Mutating a minibinder against a bacterial thioredoxin-like protein

The target is a bacterial thioredoxin-like fold domain-containing protein.

Target sequence: MTAKRRIEIFSAGCAVCNEVVEQVKSMACPSCDITVLDMHEQSIAARAKVLGIKSLPAVVIDGKLADCCANRGIDESVLRAAGVGSPI

Starting binder: SSRLFKLSLSESRKALLDVIRDYIEFYKNQGDENKAIIARHLYNYAPDATEDEFEEVAEDAKSILRNMIDGYDFEDEDDKEFLEDKIEELFN

Co-folded model of the target and the binder:
Amino acid sequence: MTAKRRIEIFSAGCAVCNEVVEQVKSMACPSCDITVLDMHEQSIAARAKVLGIKSLPAVVIDGKLADCCANRGIDESVLRAAGVGSPI
Amino acid sequence: SSRLFKLSLSESRKALLDVIRDYIEFYKNQGDENKAIIARHLYNYAPDATEDEFEEVAEDAKSILRNMIDGYDFEDEDDKEFLEDKIEELFN
Repeated sequence: MTAKRRIEIFSAGCAVCNEVVEQVKSMACPSCDITVLDMHEQSIAARAKVLGIKSLPAVVIDGKLADCCANRGIDESVLRAAGVGSPI
Repeated sequence: SSRLFKLSLSESRKALLDVIRDYIEFYKNQGDENKAIIARHLYNYAPDATEDEFEEVAEDAKSILRNMIDGYDFEDEDDKEFLEDKIEELFN
């Protein structure tokens, strides 16, 4: 199994959410596996509910919801503390 | 052209927020947490849109709110018409 940091981004599919996706991608390293999940899809909404997601966009790193995204844009220090951008 | 282009930016922003709030309240009262979360996301970011960004933000909101209606099983058709009229009044 290749060691990868799994990053899941829950998105409404709007320009604001797309900005966050691009910011996360710019921080990522080769060890990061980024998946964008569309909250309009019922299966994705169900997963968001299980994860306790209450606001969008939301970033989940290795199954843990990151407290990155309360303001427009992202809090890079939160994401780096969770390992985004650190090679595995 | 959109009626939003005939208003000042501050008037357009308020009109958009009022419509989004009606959607938040409807889906919250229905217990549809997912649709309420998406609508609240739109409500949170519209105040922060710059003049250059506002048209795109408004078009995103229009598309997303329309999809909420199209995908929803309304028990009362009057509720569907109410929400549809809010979009129509704002964007046409």

Every structure and binding effect described here comes from computation, not experiment.

Step 1 puts E33D, D48N and I64L into the starting binder, our first parent, and computed binding goes down sharply. In the parent, E33 forms a salt bridge with target K54, D48 grazes target R72, and I64 rests on target H40. The variant cannot be placed reliably on the target, so there are no new contacts to show which mutation does the damage.

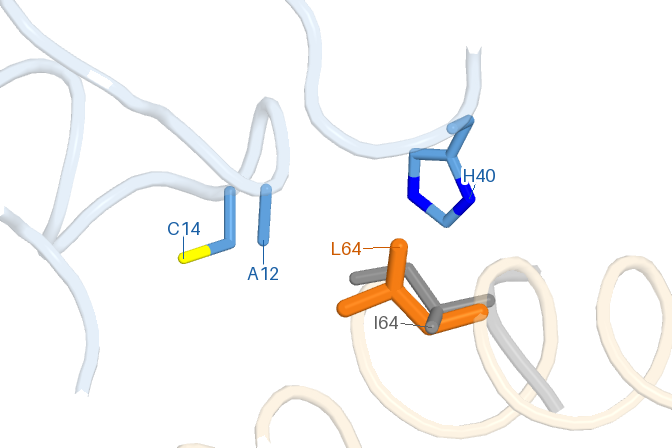
Binder I64L, with the old side chain in gray, the new one in orange, and target A12, C14 and H40 in blue. Here and below, any dashes link polar atoms that lie close in one sampled model; some don't hold up in repeat predictions, and the text doesn't count them.

Step 2, S12G with H41S and Y45E, is strongly disfavored by the calculation. Binder H41, on helix 2, lies against target C14, V16, C17 and L56 and hydrogen bonds to the L56 backbone. Binder Y45 covers target V16 and R72, while S12 has no lasting contact. No dependable pose emerges, plausibly because serine is far too small to replace the histidine ring.

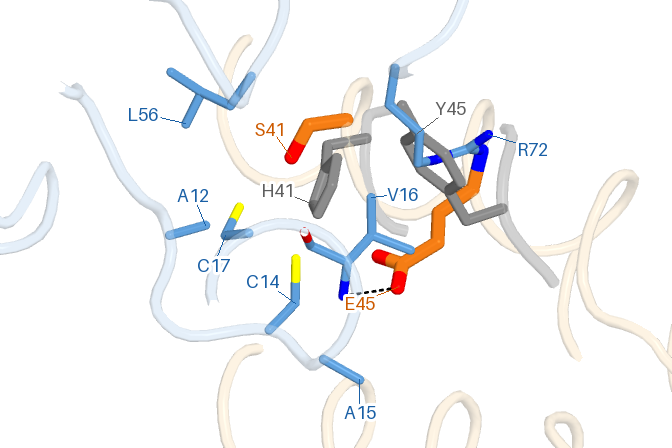
Binder H41S and Y45E near target C14, V16, C17, L56 and R72.

Step 3 makes I37L and Y45Q, and the predicted effect is positive. Leucine keeps the isoleucine's contacts with target K54 and L56 but leaves S55, and glutamine stays on target V16 but leaves R72. Elsewhere, binder E33 now pairs with target K49 and binder D48 settles against target R72. Helix 2 may be seating itself better, though neither mutation can be credited alone. This variant becomes the parent.

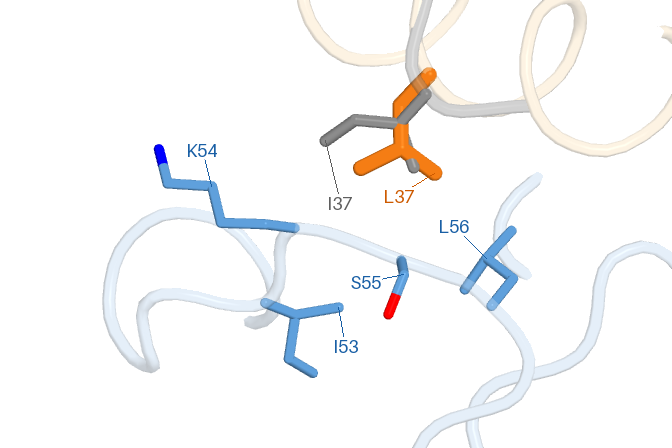
Binder I37L beside target I53, K54, S55 and L56.

With N34G and D52K in step 4, computed binding goes down. Binder N34 hydrogen bonds to the backbone of target M39 and touches target A45, whereas glycine only brushes A45. Position 52 has no regular partner either way, so the lost asparagine is the likelier cause, perhaps compounded by glycine's poor helix propensity. A new hydrogen bond from binder N67 to target H40 does not compensate.

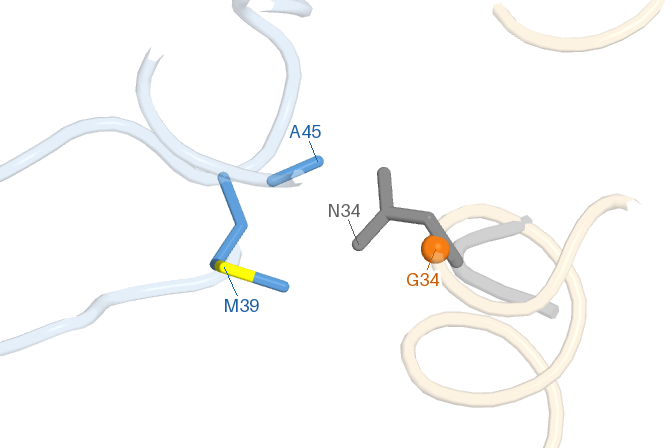
Binder N34G with target M39 and A45.

Step 5 combines T50S, I64V and N67K and is predicted to destabilize the complex. On helix 3, valine at 64 touches target C14 instead of H40, and the new lysine reaches H40; loop position 50 stays out of the interface. Binder D60 gains packing against target A15, but E33 loses target K49, N34 loses its bond to target M39, and E56 leaves target A15. These scattered losses suggest a small shift in how the binder sits.

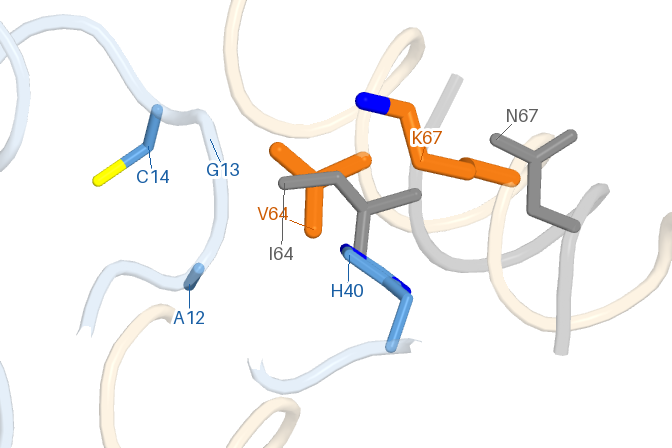
Binder I64V and N67K with target A12, G13, C14 and H40.

In step 6 the mutations are E33D, E56Q and D60S, and the predicted effect is negative. Aspartate, one methylene shorter than glutamate, hardly reaches target K49, and the salt bridge goes. Serine at 60 keeps the hydrogen bond to the target A15 backbone but loses target C14, while glutamine at 56 still lies against A15. Reduced reach at 33 and 60 is a reasonable explanation.

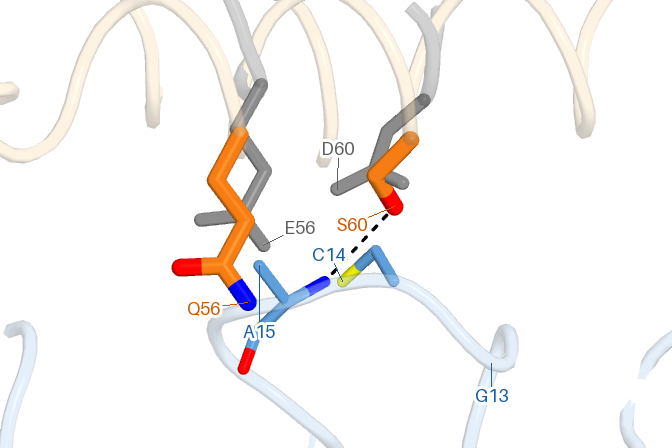
Binder D60S and E56Q beside target G13, C14 and A15.

Step 7 pairs I38V with I64V, and computed binding falls steeply. In the parent, I38 sits against target M39 and H40, and I64 meets the same histidine from the neighboring helix. Each mutation removes just one carbon, yet the variant has no trustworthy pose, which suggests that this hydrophobic patch needs to be closely filled.

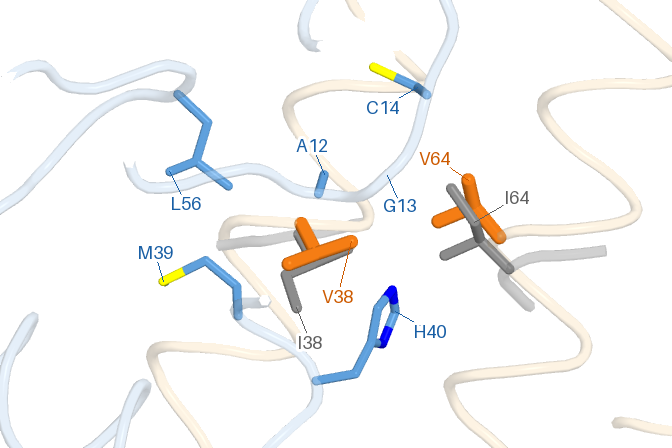
Binder I38V and I64V near target C14, M39, H40 and L56.

E33Q, L37Y and D48Y, in step 8, are heavily disfavored. The parent uses E33 to pair with target K49, L37 to contact target K54 and L56, and D48 to meet target R72. Glutamine removes a charge and two tyrosines may crowd the interface, but the variant's placement is too uncertain to check this.

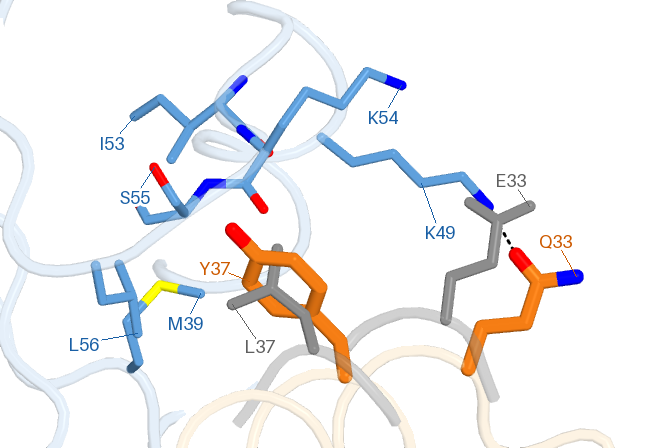
Binder L37Y and E33Q near target M39, K49, K54 and L56.

Step 9 introduces E56L and I64S, with a large negative predicted effect. Leucine contacts target A15 as glutamate did, but serine only skims target A12 and H40, so I suspect the loss of nonpolar bulk at 64. Binder N67 moves against H40, binder N34 switches its hydrogen bond from the backbone of target M39 to that of A45, and the salt bridge to target K49 disappears.

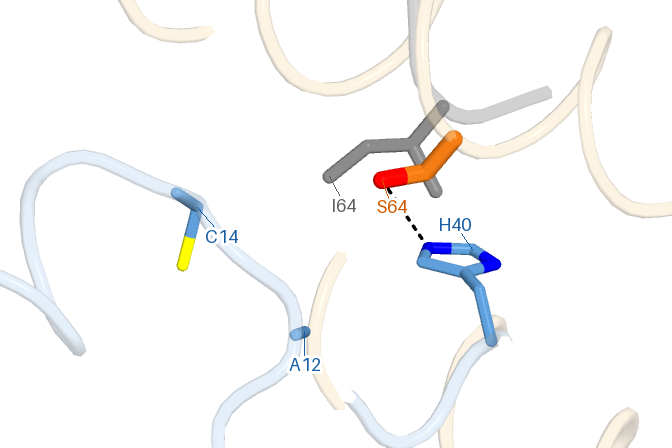
Binder I64S with target A12, C14 and H40.

Step 10, Q45D with D48H, is predicted to destabilize the complex greatly. Aspartate keeps target V16 and adds a salt bridge to target R72, histidine at 48 still meets R72, and binder H41 picks up V16. The contacts do not explain the loss, and they show that an added salt bridge is no guarantee of a predicted gain.

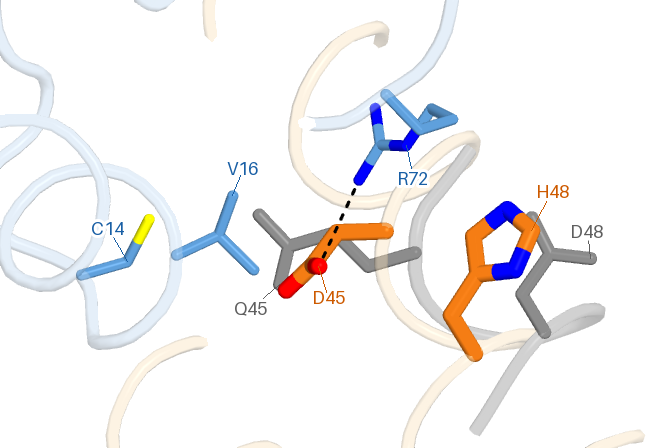
Binder Q45D and D48H with target C14, V16 and R72.

For I38T and I64L in step 11, computed binding goes far down. The parent's isoleucines together cover target M39 and H40, and no reliable arrangement is found without them. Threonine brings a hydroxyl into that packing and leucine moves the side chain's branch point; either could spoil the fit.

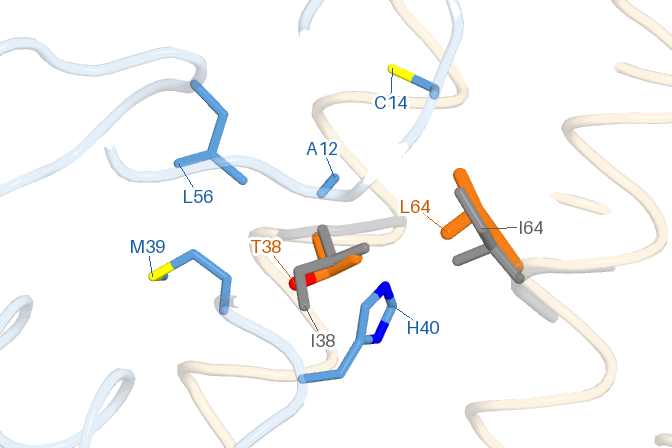
Binder I38T and I64L, laid onto the earlier design's pose, near target C14, M39, H40 and L56.

Step 12 tries I38T, E56D and I64A, which the calculation strongly disfavors. Again the binding mode is unresolved. Alanine removes most of the side chain that met target H40, and aspartate shortens the one on target A15. This fits a need for nonpolar bulk at binder 38 and 64, though neither position is tested alone.

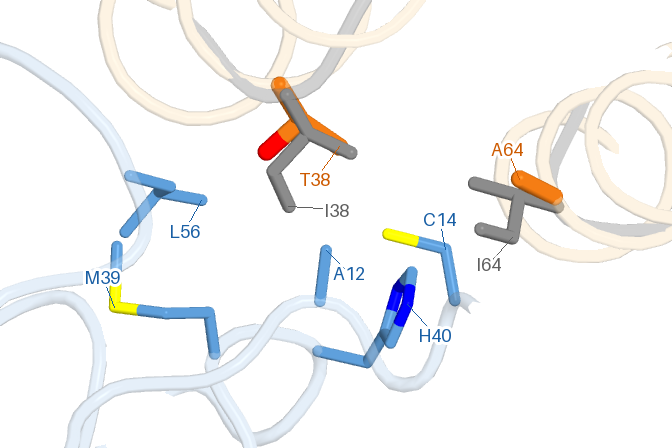
Binder I38T and I64A, overlaid on the earlier design's pose, near target C14, M39, H40 and L56.

Step 13 brings N67K, M68Q and E88N, and computed binding goes up. Where asparagine had no consistent partner, lysine lies against target H40, a contact its long aliphatic stem suits. Binder positions 68 and 88 remain outside the interface, and D48 eases off target R72. The lysine is the visible candidate, but it was also in the disfavored step 5, so its benefit may depend on keeping I64, or the other mutations may help indirectly. All three pass into the new parent.

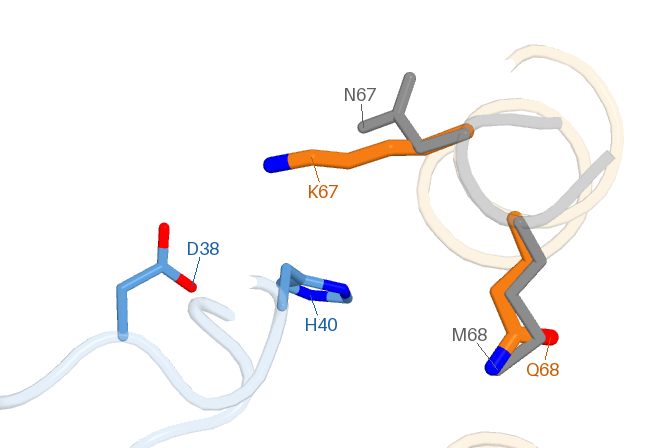
Binder N67K and M68Q with target D38 and H40.

Step 14 makes H41F, Q45L and D60Y, and the predicted effect is strongly negative. Phenylalanine cannot reproduce the histidine's hydrogen bond to the target L56 backbone, tyrosine is much bulkier than the aspartate bonded to the target A15 backbone, and leucine replaces the amide beside target V16. With no credible pose to inspect, I can only infer that extra hydrophobic surface does not make up for those bonds.

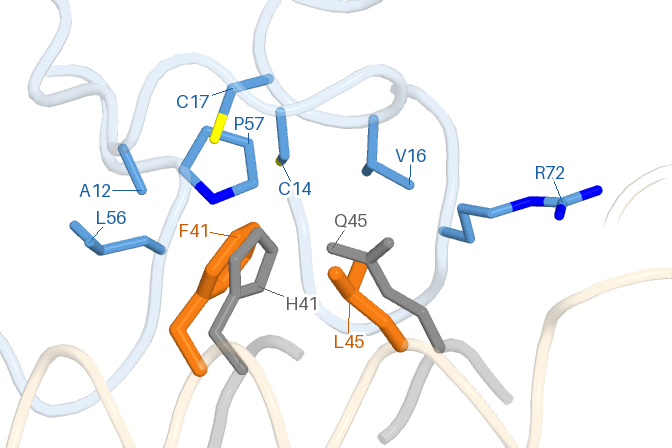
Binder H41F and Q45L near target C14, V16, C17, L56 and R72.

The set in step 15, E33R, D48N and K67R, is disfavored by the calculation. Arginine at 67 keeps target H40 and adds a salt bridge to target D38, while N48 gains packing and a backbone hydrogen bond with target R72. Arginine at 33, however, gives up the salt bridge to target K49 and puts like charges near each other, which may outweigh those gains.

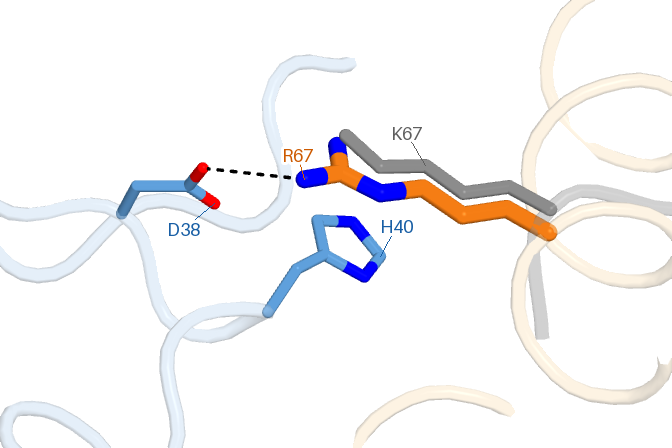
Binder K67R with target D38 and H40.

Step 16 tests Q45T, D60L and I64M, and computed binding drops a long way. In the parent, Q45 touches target V16, D60 engages target C14 and A15, and I64 lies against both C14 and H40. The variant finds no convincing position. Leucine's inability to hydrogen bond through its side chain is one possible cause, alongside altered shapes at 45 and 64.

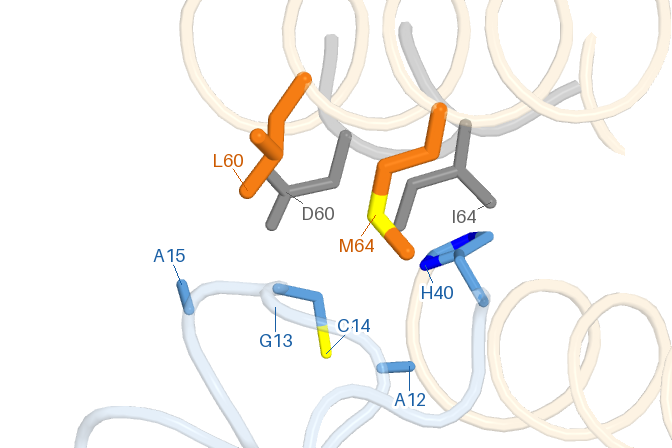
Binder I64M and D60L near target C14, A15 and H40.

The best design is the parent from step 13, carrying I37L, Y45Q, N67K, M68Q and E88N. Its computed binding is far above the start's, and its interface is predicted with confidence.

Final binder: SSRLFKLSLSESRKALLDVIRDYIEFYKNQGDENKALIARHLYNQAPDATEDEFEEVAEDAKSILRKQIDGYDFEDEDDKEFLEDKINELFN

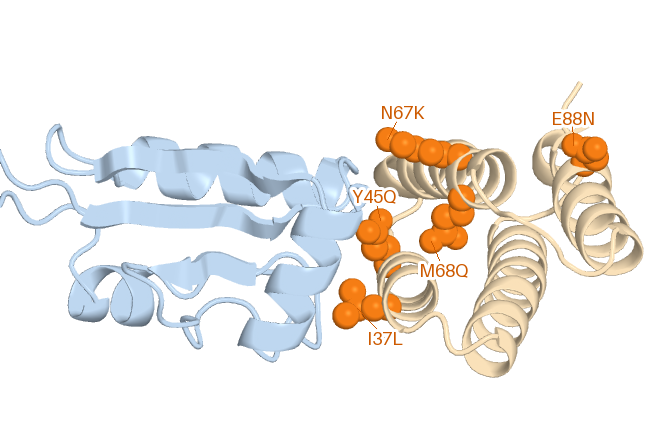
The final complex, with the target in pale blue, the binder in pale orange, and side chains that differ from the start as orange spheres.

The predictions favor a binder that meets this target with helices 2 and 3, combining close packing with hydrogen bonds to the target's backbone. Those bonds call for polar side chains: binder N34 to target M39, binder H41 to target L56, and binder D60 to target A15, with the H41 ring also covering target C14 and C17. For packing, the favored residues are leucine at 37 against target K54 and L56, and isoleucines at 38 and 64 around target H40. Completing the site are glutamate at 33 for target K49, glutamine at 45 on target V16, glutamate at 56 on target A15, and lysine at 67 on target H40.

Because the mutations come in groups, each preference is an inference. The calculation disfavors variants that shrink or reshape the two isoleucines, replace the three backbone-bonding residues, or shorten, neutralize or reverse the acid at 33. Extra salt bridges to target R72 or D38 bring no net predicted benefit in the combinations tried.